The binder, a nanobody, covers a surface made of a helix rich in charged side chains, an adjoining strand and nearby loops. The target is a cytoplasmic protein from Pezizomycotina fungi, or possibly one domain of it. All structures and all effects on binding reported here are computed, not measured.

Target sequence: MSEQESSPNYGRPLTDATLTIRVIKSFEYRTCKNAVLHHLDLTTLTAGELKEKVREHVKTMSGWKVYKNLELDTLKLYTKAQGTKTSNLIINMEDKDDSFVFRDDAKTLAEYGCEHETEISFFNWEAYAAFKANPVEKW

Starting nanobody: EVQLVESGGGLVQAGGSLRLSCAASGSISSISILGWYRQAPGKQRVVVASILSESRTIYSNSVKGRFTISRDNAKNTVYLQMNSLKPEDTAVYYCWLLENLSERYWGQGTQVTVSS

This is the structural model for those sequences.
Amino acid sequence: MSEQESSPNYGRPLTDATLTIRVIKSFEYRTCKNAVLHHLDLTTLTAGELKEKVREHVKTMSGWKVYKNLELDTLKLYTKAQGTKTSNLIINMEDKDDSFVFRDDAKTLAEYGCEHETEISFFNWEAYAAFKANPVEKW
Amino acid sequence: EVQLVESGGGLVQAGGSLRLSCAASGSISSISILGWYRQAPGKQRVVVASILSESRTIYSNSVKGRFTISRDNAKNTVYLQMNSLKPEDTAVYYCWLLENLSERYWGQGTQVTVSS
Repeated sequence: MSEQESSPNYGRPLTDATLTIRVIKSFEYRTCKNAVLHHLDLTTLTAGELKEKVREHVKTMSGWKVYKNLELDTLKLYTKAQGTKTSNLIINMEDKDDSFVFRDDAKTLAEYGCEHETEISFFNWEAYAAFKANPVEKW
Repeated sequence: EVQLVESGGGLVQAGGSLRLSCAASGSISSISILGWYRQAPGKQRVVVASILSESRTIYSNSVKGRFTISRDNAKNTVYLQMNSLKPEDTAVYYCWLLENLSERYWGQGTQVTVSS
């Protein structure tokens, strides 16, 4: 019965979504590891809450040893199932003036336009800024 | 199960202050995130403030500099100190607790009314 909604959103609703968080260790060496988070309510979960829970995940779970000392402070949209895409293997650089960066920790993920199967990069701002400033350092 | 009880709401004149309390009972972890959201009549609920850890808090831009969130872990209580209140702050204020990314609990709310 409810499958007849004809919604363009064929995935899970915003109140029960899956996100992939791409935790970046190194931009230069393109090193990252994914955390897949299930059953999220994107209409209530804020960027600040997401950052804190991912930091806790990195500190406590096996397989994250080399990531534990990173100063993770910045979320940036990587891809969405609908719309936003990139061919960059480590971080989305298709935006202007870092418009894909989640700058307000009090905003919900739905307010940032996240949906089911959105991928978000999580990294250190200073490392990112340094990478952007010298993108042609390696020919 | 976790129960959240808000208190401290009421009627106050613009420019005044209120302190909201939210006591959590039941079993909660030390890494739980506590916070407040509010809902004005006919409006969508909005996040007001969260205390993420001992050193990390977030505030909405509309309350930054006027509201302060704090936590007493010994009492399992979160507080919202609301200063320089404006009529726009009139809402039902709800405490919430985020135990993990998929488990959020809320209180029943406390009314705050700011008269001009």

Residues are numbered sequentially along each chain, without an antibody numbering scheme. In the starting model, the binder's CDR1 and CDR2 lie against the target helix around Glu49, Glu52 and Lys53, while CDR3 also reaches the strand at His39 and the loop at Thr44. Each trial edits the binder and is compared with the baseline, the best design so far.

The first trial, I31Y in CDR1, leaves predicted binding about the same. Like isoleucine, tyrosine makes a backbone hydrogen bond to target Lys53 and rests against Glu56. Its added contact with target Thr60, and a new hydrogen bond from binder Tyr37 to the target's Thr44 backbone, bring no net benefit, and Ile31 stays.

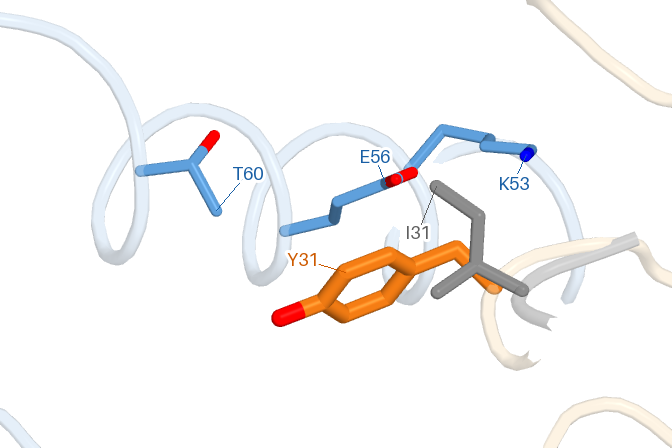
I31Y beside target Lys53, Glu56 and Thr60, with the old side chain gray, the new one orange and target residues blue. Throughout, dashed lines are the polar contacts of just the one model drawn; a bond that most other predictions lack is treated as absent in the text.

Y59F in CDR2 makes little difference in silico. Either ring only grazes target Ala106, so the hydroxyl appears to matter little, and Tyr59 is kept.

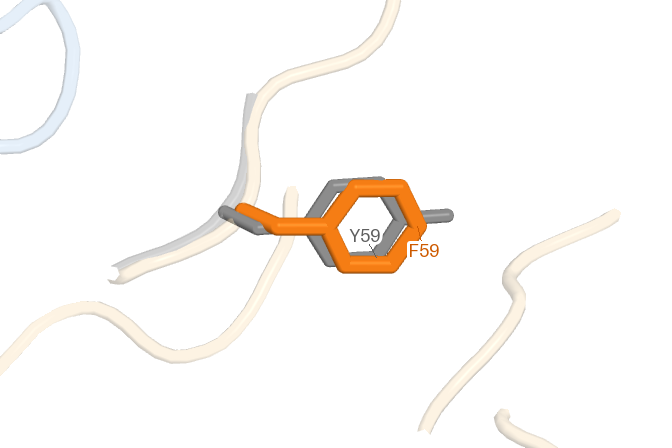
Y59F, with no target residue close enough to be drawn.

L98D in CDR3 is predicted to impair binding. Leu98 lies against target Glu49, and aspartate yields no reliable model of the complex. Placing a carboxylate beside that glutamate is a plausible cause.

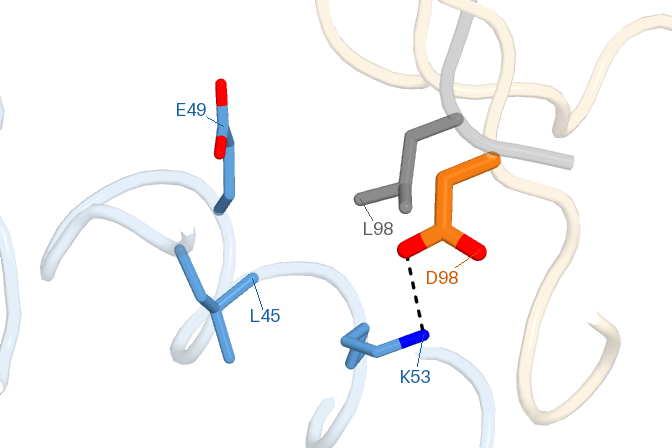
L98D with target Leu45, Glu49 and Lys53.

With S102N in CDR3, the modelled interface improves. Both side chains contact target His39 on the strand, and neighbouring binder Leu101 now also reaches target Leu50. The larger amide may help the loop settle. Asn102 enters the baseline.

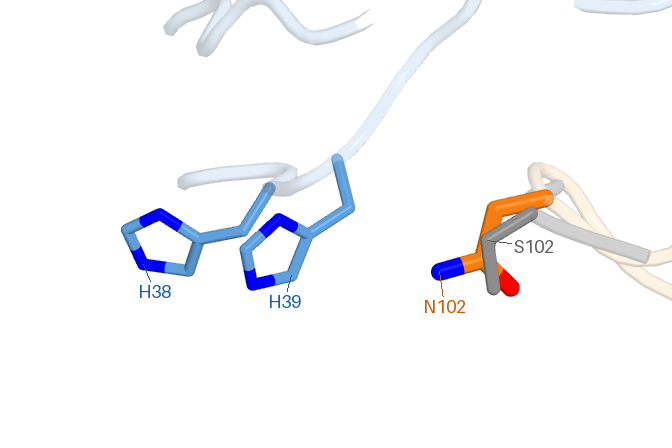
S102N with target His38 and His39.

I58V in CDR2 outperforms the baseline in silico and is carried forward. Valine, a methylene smaller, meets the same target loop residues, Asp105 and Ala106, so the contacts do not explain the gain.

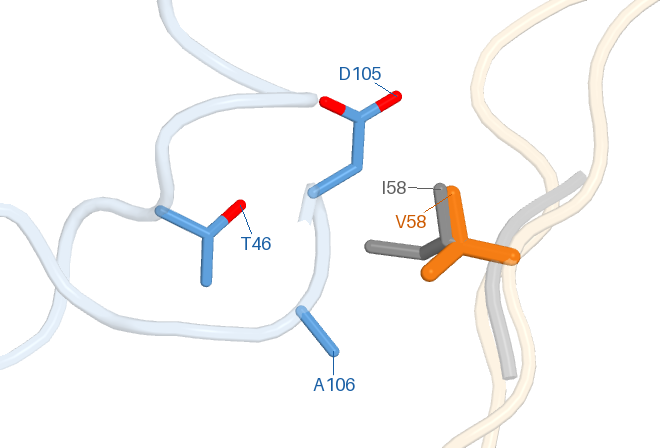
I58V with target Thr46, Asp105 and Ala106.

R104K in CDR3 produces a large predicted loss. Arg104 lies against target Thr44, hydrogen-bonds to its backbone and forms a salt bridge with Glu49. Lysine retains only a hydrogen bond to Thr44. In this pose, positive charge alone seems unable to replace the reach and branched end of arginine.

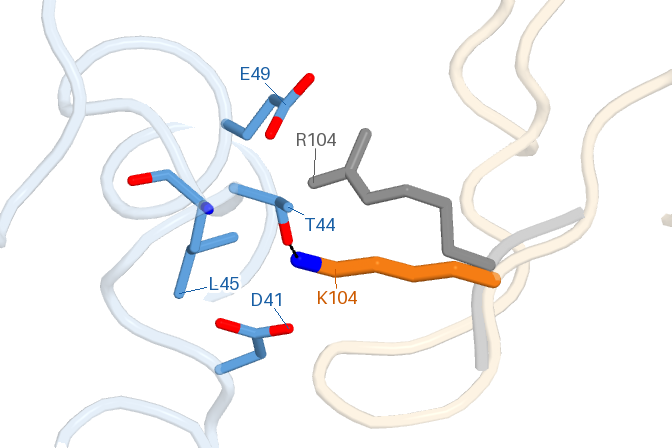
R104K with target Asp41, Thr44, Leu45 and Glu49.

L52S in CDR2 underperforms in silico. Leucine covers Gly48, Glu49 and Glu52 on the target helix, whereas serine reaches only Glu52. Binder Ile31 and Ile33 also lose their hold on target Lys53. A new salt bridge from binder Glu54 to target Lys59 apparently fails to compensate.

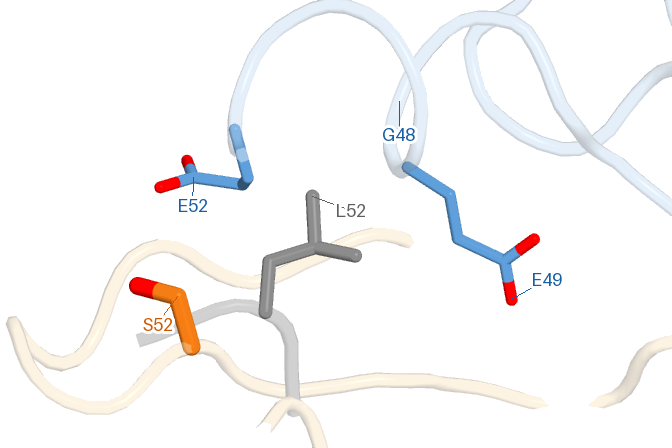
L52S with target Gly48, Glu49 and Glu52.

With L101E in CDR3, the modelled interface deteriorates sharply. Leu101 nestles among target Leu37, Leu45, Leu50 and Lys53, and the glutamate variant cannot be placed with confidence. Burying a charge in this largely nonpolar patch is probably costly.

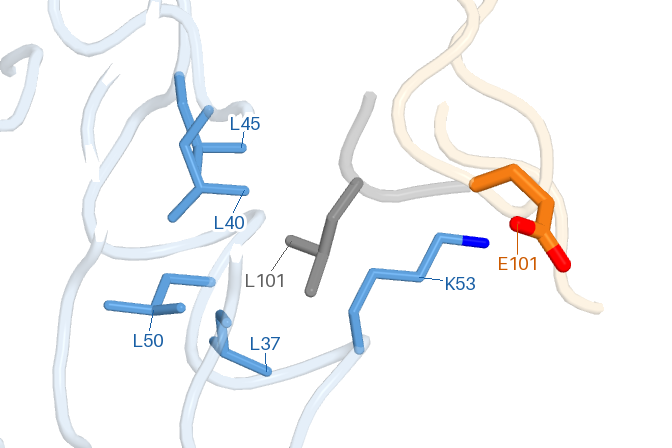
L101E laid onto the earlier design's pose, with target Leu37, Leu40, Leu45, Leu50 and Lys53.

E99I+L101D+N102L+R104W, all in CDR3, also gives a large predicted loss, with no dependable pose. The replaced residues contacted target Lys53, the leucine patch, His39, Thr44 and Glu49. An acid at binder position 101 echoes the preceding trial, but no single edit can be blamed.

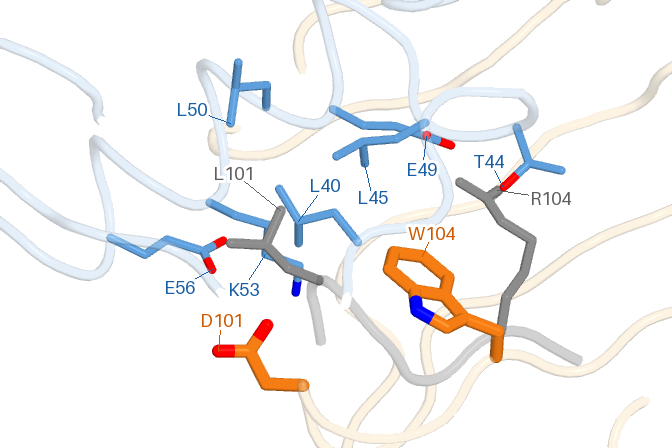
R104W and L101D laid onto the earlier design's pose, with target residues including Thr44, Leu45, Glu49, Leu50 and Lys53.

R104N is predicted to impair binding severely. The short, neutral amide cannot reproduce arginine's salt bridge to target Glu49, and no convincing complex emerges. As with lysine, the result suggests that this baseline depends on Arg104.

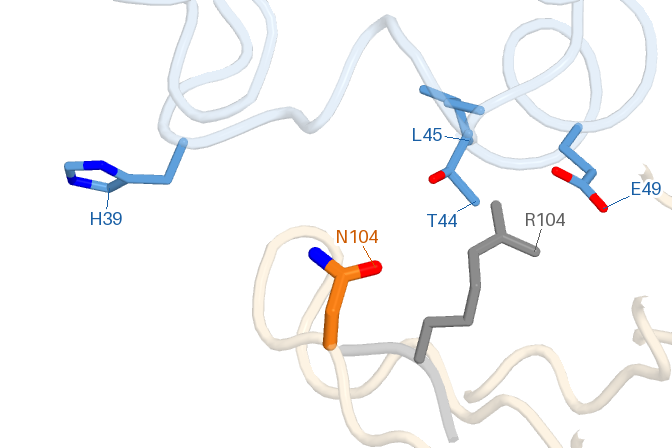
R104N with target His39, Thr44, Leu45 and Glu49.

S53H in CDR2 underperforms by a wide margin in silico. Serine hardly reaches target Glu52, while histidine leans on it and adds a backbone hydrogen bond. However, binder Leu52 loses target Gly48 and Glu49, and binder Leu101 loses target Leu50. The bulkier ring may gain its local contact by displacing the rest of the binder.

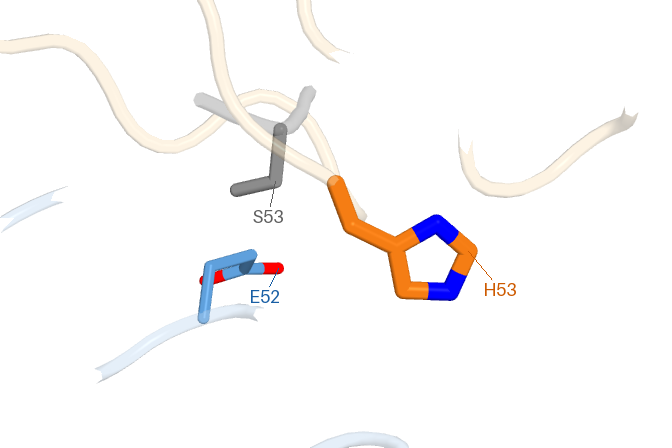
S53H with target Glu52.

L98F brings a large predicted loss. In this baseline Leu98 fits against target Glu49 and Lys53, and phenylalanine leaves the binding position uncertain. Since both an acid and an aromatic ring fare worse here, shape probably matters as well as nonpolar character.

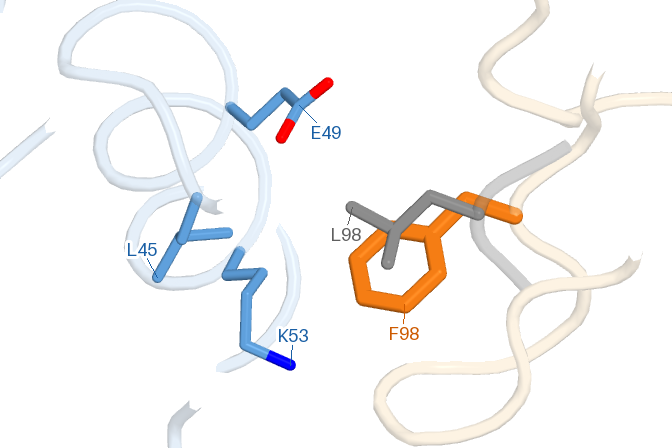
L98F with target Leu45, Glu49 and Lys53.

L52S+E99G+N100D+R104N yields a large predicted gain, and all four edits enter the baseline. The binder shifts on the target. Ser52 gives up leucine's broader coverage but hydrogen-bonds to target Glu52. Gly99 preserves the backbone hydrogen bond to target Lys53, and Asp100, like the asparagine before it, only skims that lysine. Asn104 loses the salt bridge and merely brushes target Asp41 and Thr44.

Framework Tyr37 of the binder now hydrogen-bonds to target Glu49 and the Thr44 backbone, the partners Arg104 used to hold. Binder Asn102 bonds to target Lys53 and the His38 backbone, while binder Leu101 leaves the leucine patch and Ile31 loses its hydrogen bond. L52S and R104N were each predicted losses alone, so their effects evidently depend on context. Glycine may let CDR3 bend differently, but no variant isolates its contribution.

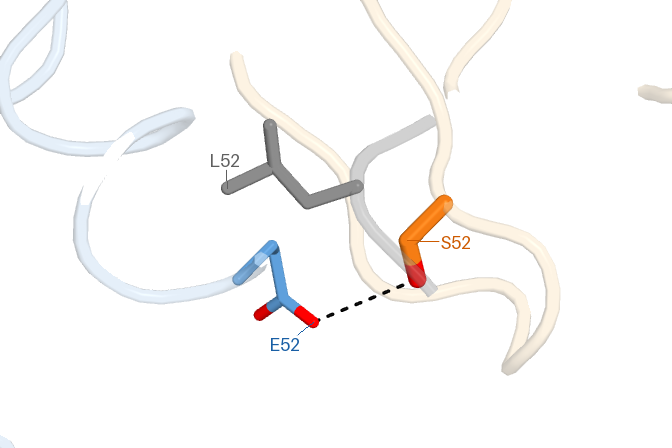
L52S with target Glu52, the old binder laid onto the new pose.

I31L leaves the modelled interface about as good as before, and Ile31 remains. Both residues only graze target Glu56, and leucine also brushes Thr60. Binder Glu54 moves away from the like charge of target Glu56, without evident benefit.

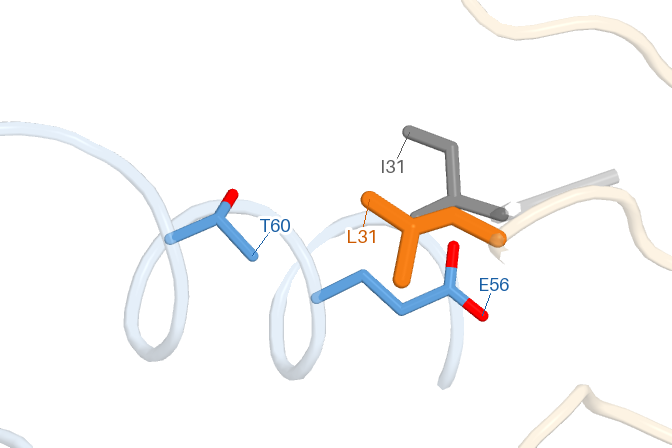
I31L with target Glu56 and Thr60.

With S52L+V58I+N102S+N104R, which restores four starting residues, the modelled interface deteriorates markedly. Leu52 again covers the target helix and Arg104 regains its salt bridge to target Glu49. Yet Ile58 lacks valine's contact with target Gly48, Ser102 lacks asparagine's hydrogen bonds, and binder Tyr37 and Ser50 both release target Glu49. Gly99 and Asp100 are still present, so they are not sufficient for the earlier gain.

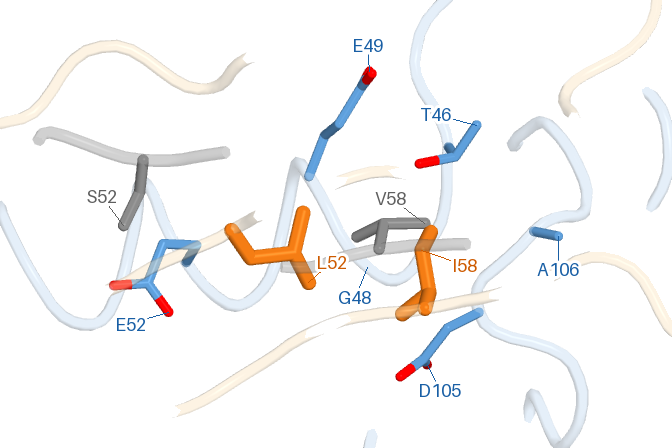
V58I and S52L with target Thr46, Gly48, Glu49, Glu52, Asp105 and Ala106.

I33G+S52L+L98I+N102Q falls far below the baseline in silico and has no trustworthy pose. The replaced Ile33, Leu98 and Asn102 all contacted target Lys53, and Ser52 bonded to target Glu52. Disturbing so much of the grip on the helix could explain the loss, though the edits cannot be separated.

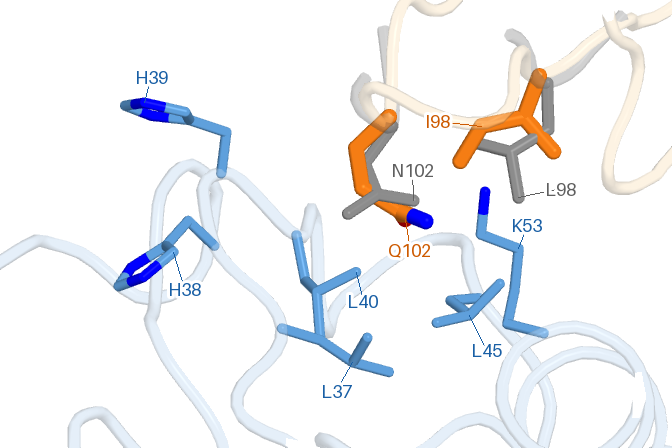
N102Q and L98I laid onto the earlier design's pose, with target residues including His38, Leu40, Leu45 and Lys53.

V58I+L101I+N102P+N104R is predicted to impair binding strongly. Ile58 adds contact with target Glu49, Ile101 reaches target Leu40 and Lys53, and Arg104 bonds to the target's His39 backbone. Pro102 rests on His39 but has no donor to replace asparagine's hydrogen bonds, and binder Ser52 loses its bond to target Glu52. The lost polar contacts may outweigh the added packing.

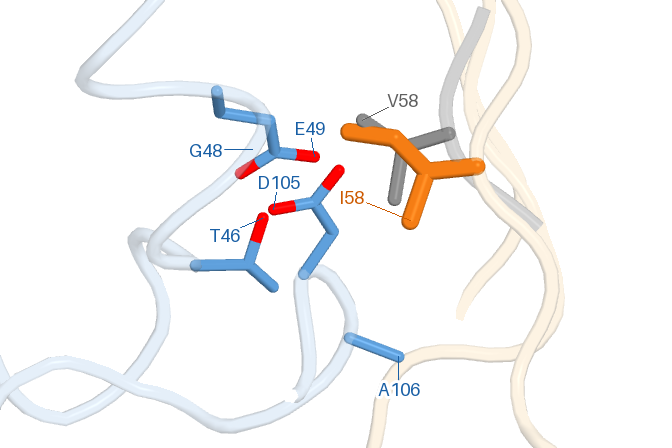
V58I with target Thr46, Gly48, Glu49, Asp105 and Ala106.

L98E+G99S+L101G+N102E results in a large predicted loss, and the complex cannot be modelled reliably. The edits replace the CDR3 residues that held target Lys53, His38 and Leu40. Glutamates might be expected to suit the lysine, but they also bring negative charge toward an already acidic helix. The individual effects remain unresolved.

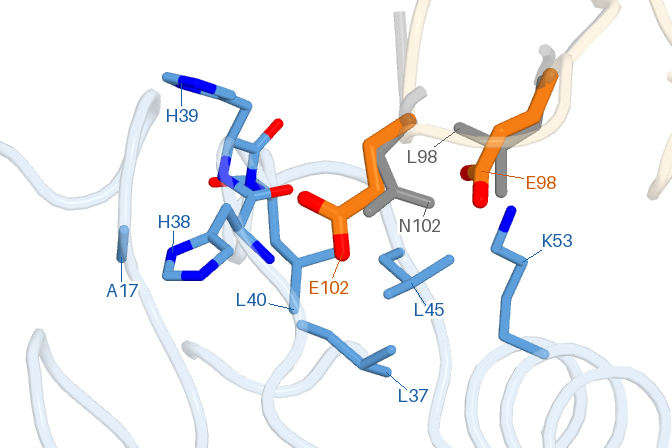
N102E and L98E laid onto the earlier design's pose, with target residues including His38, His39, Leu40 and Lys53.

The best design overall carries L52S+I58V+E99G+N100D+N104 in place of Arg104, together with S102N. It far outperforms the starting nanobody in silico, and its interface is modelled with confidence.

Final nanobody: EVQLVESGGGLVQAGGSLRLSCAASGSISSISILGWYRQAPGKQRVVVASISSESRTVYSNSVKGRFTISRDNAKNTVYLQMNSLKPEDTAVYYCWLLGDLNENYWGQGTQVTVSS

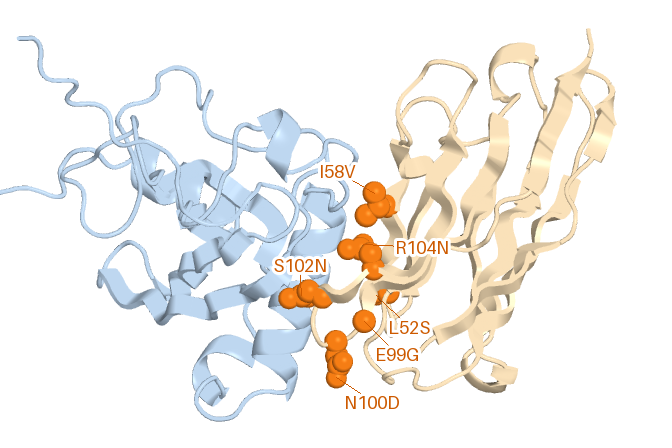
The whole final complex, with the target pale blue, the binder pale orange and side chains that differ from the start as orange spheres.

The predictions favor a binder that meets the target's helix glutamates with hydroxyl groups: Tyr37 and Ser50 at Glu49, and Ser52 at Glu52. Binder Arg56 and Glu54 add salt bridges to target Glu52 and Lys59, although neither is tested by an edit. Target Lys53 is best served by nonpolar packing from binder Ile33 and Leu98, with hydrogen bonds from the Gly99 backbone and from Asn102, which also ties down the strand at target His38. A compact valine at binder position 58 suits the target's Asp105 and Ala106 loop, and the framework rings Tyr37 and Trp106 cover target Thr44.

Binder positions 31 and 59 tolerate the edits tried. The models disfavor an acid or an aromatic ring at 98, histidine at 53, and an acid at 101 where it faces the target's leucines. Positions 52 and 104 depend on the pose: the starting arrangement prefers leucine and arginine, while the higher-ranked one uses serine and asparagine, which are favored only as part of a combined change.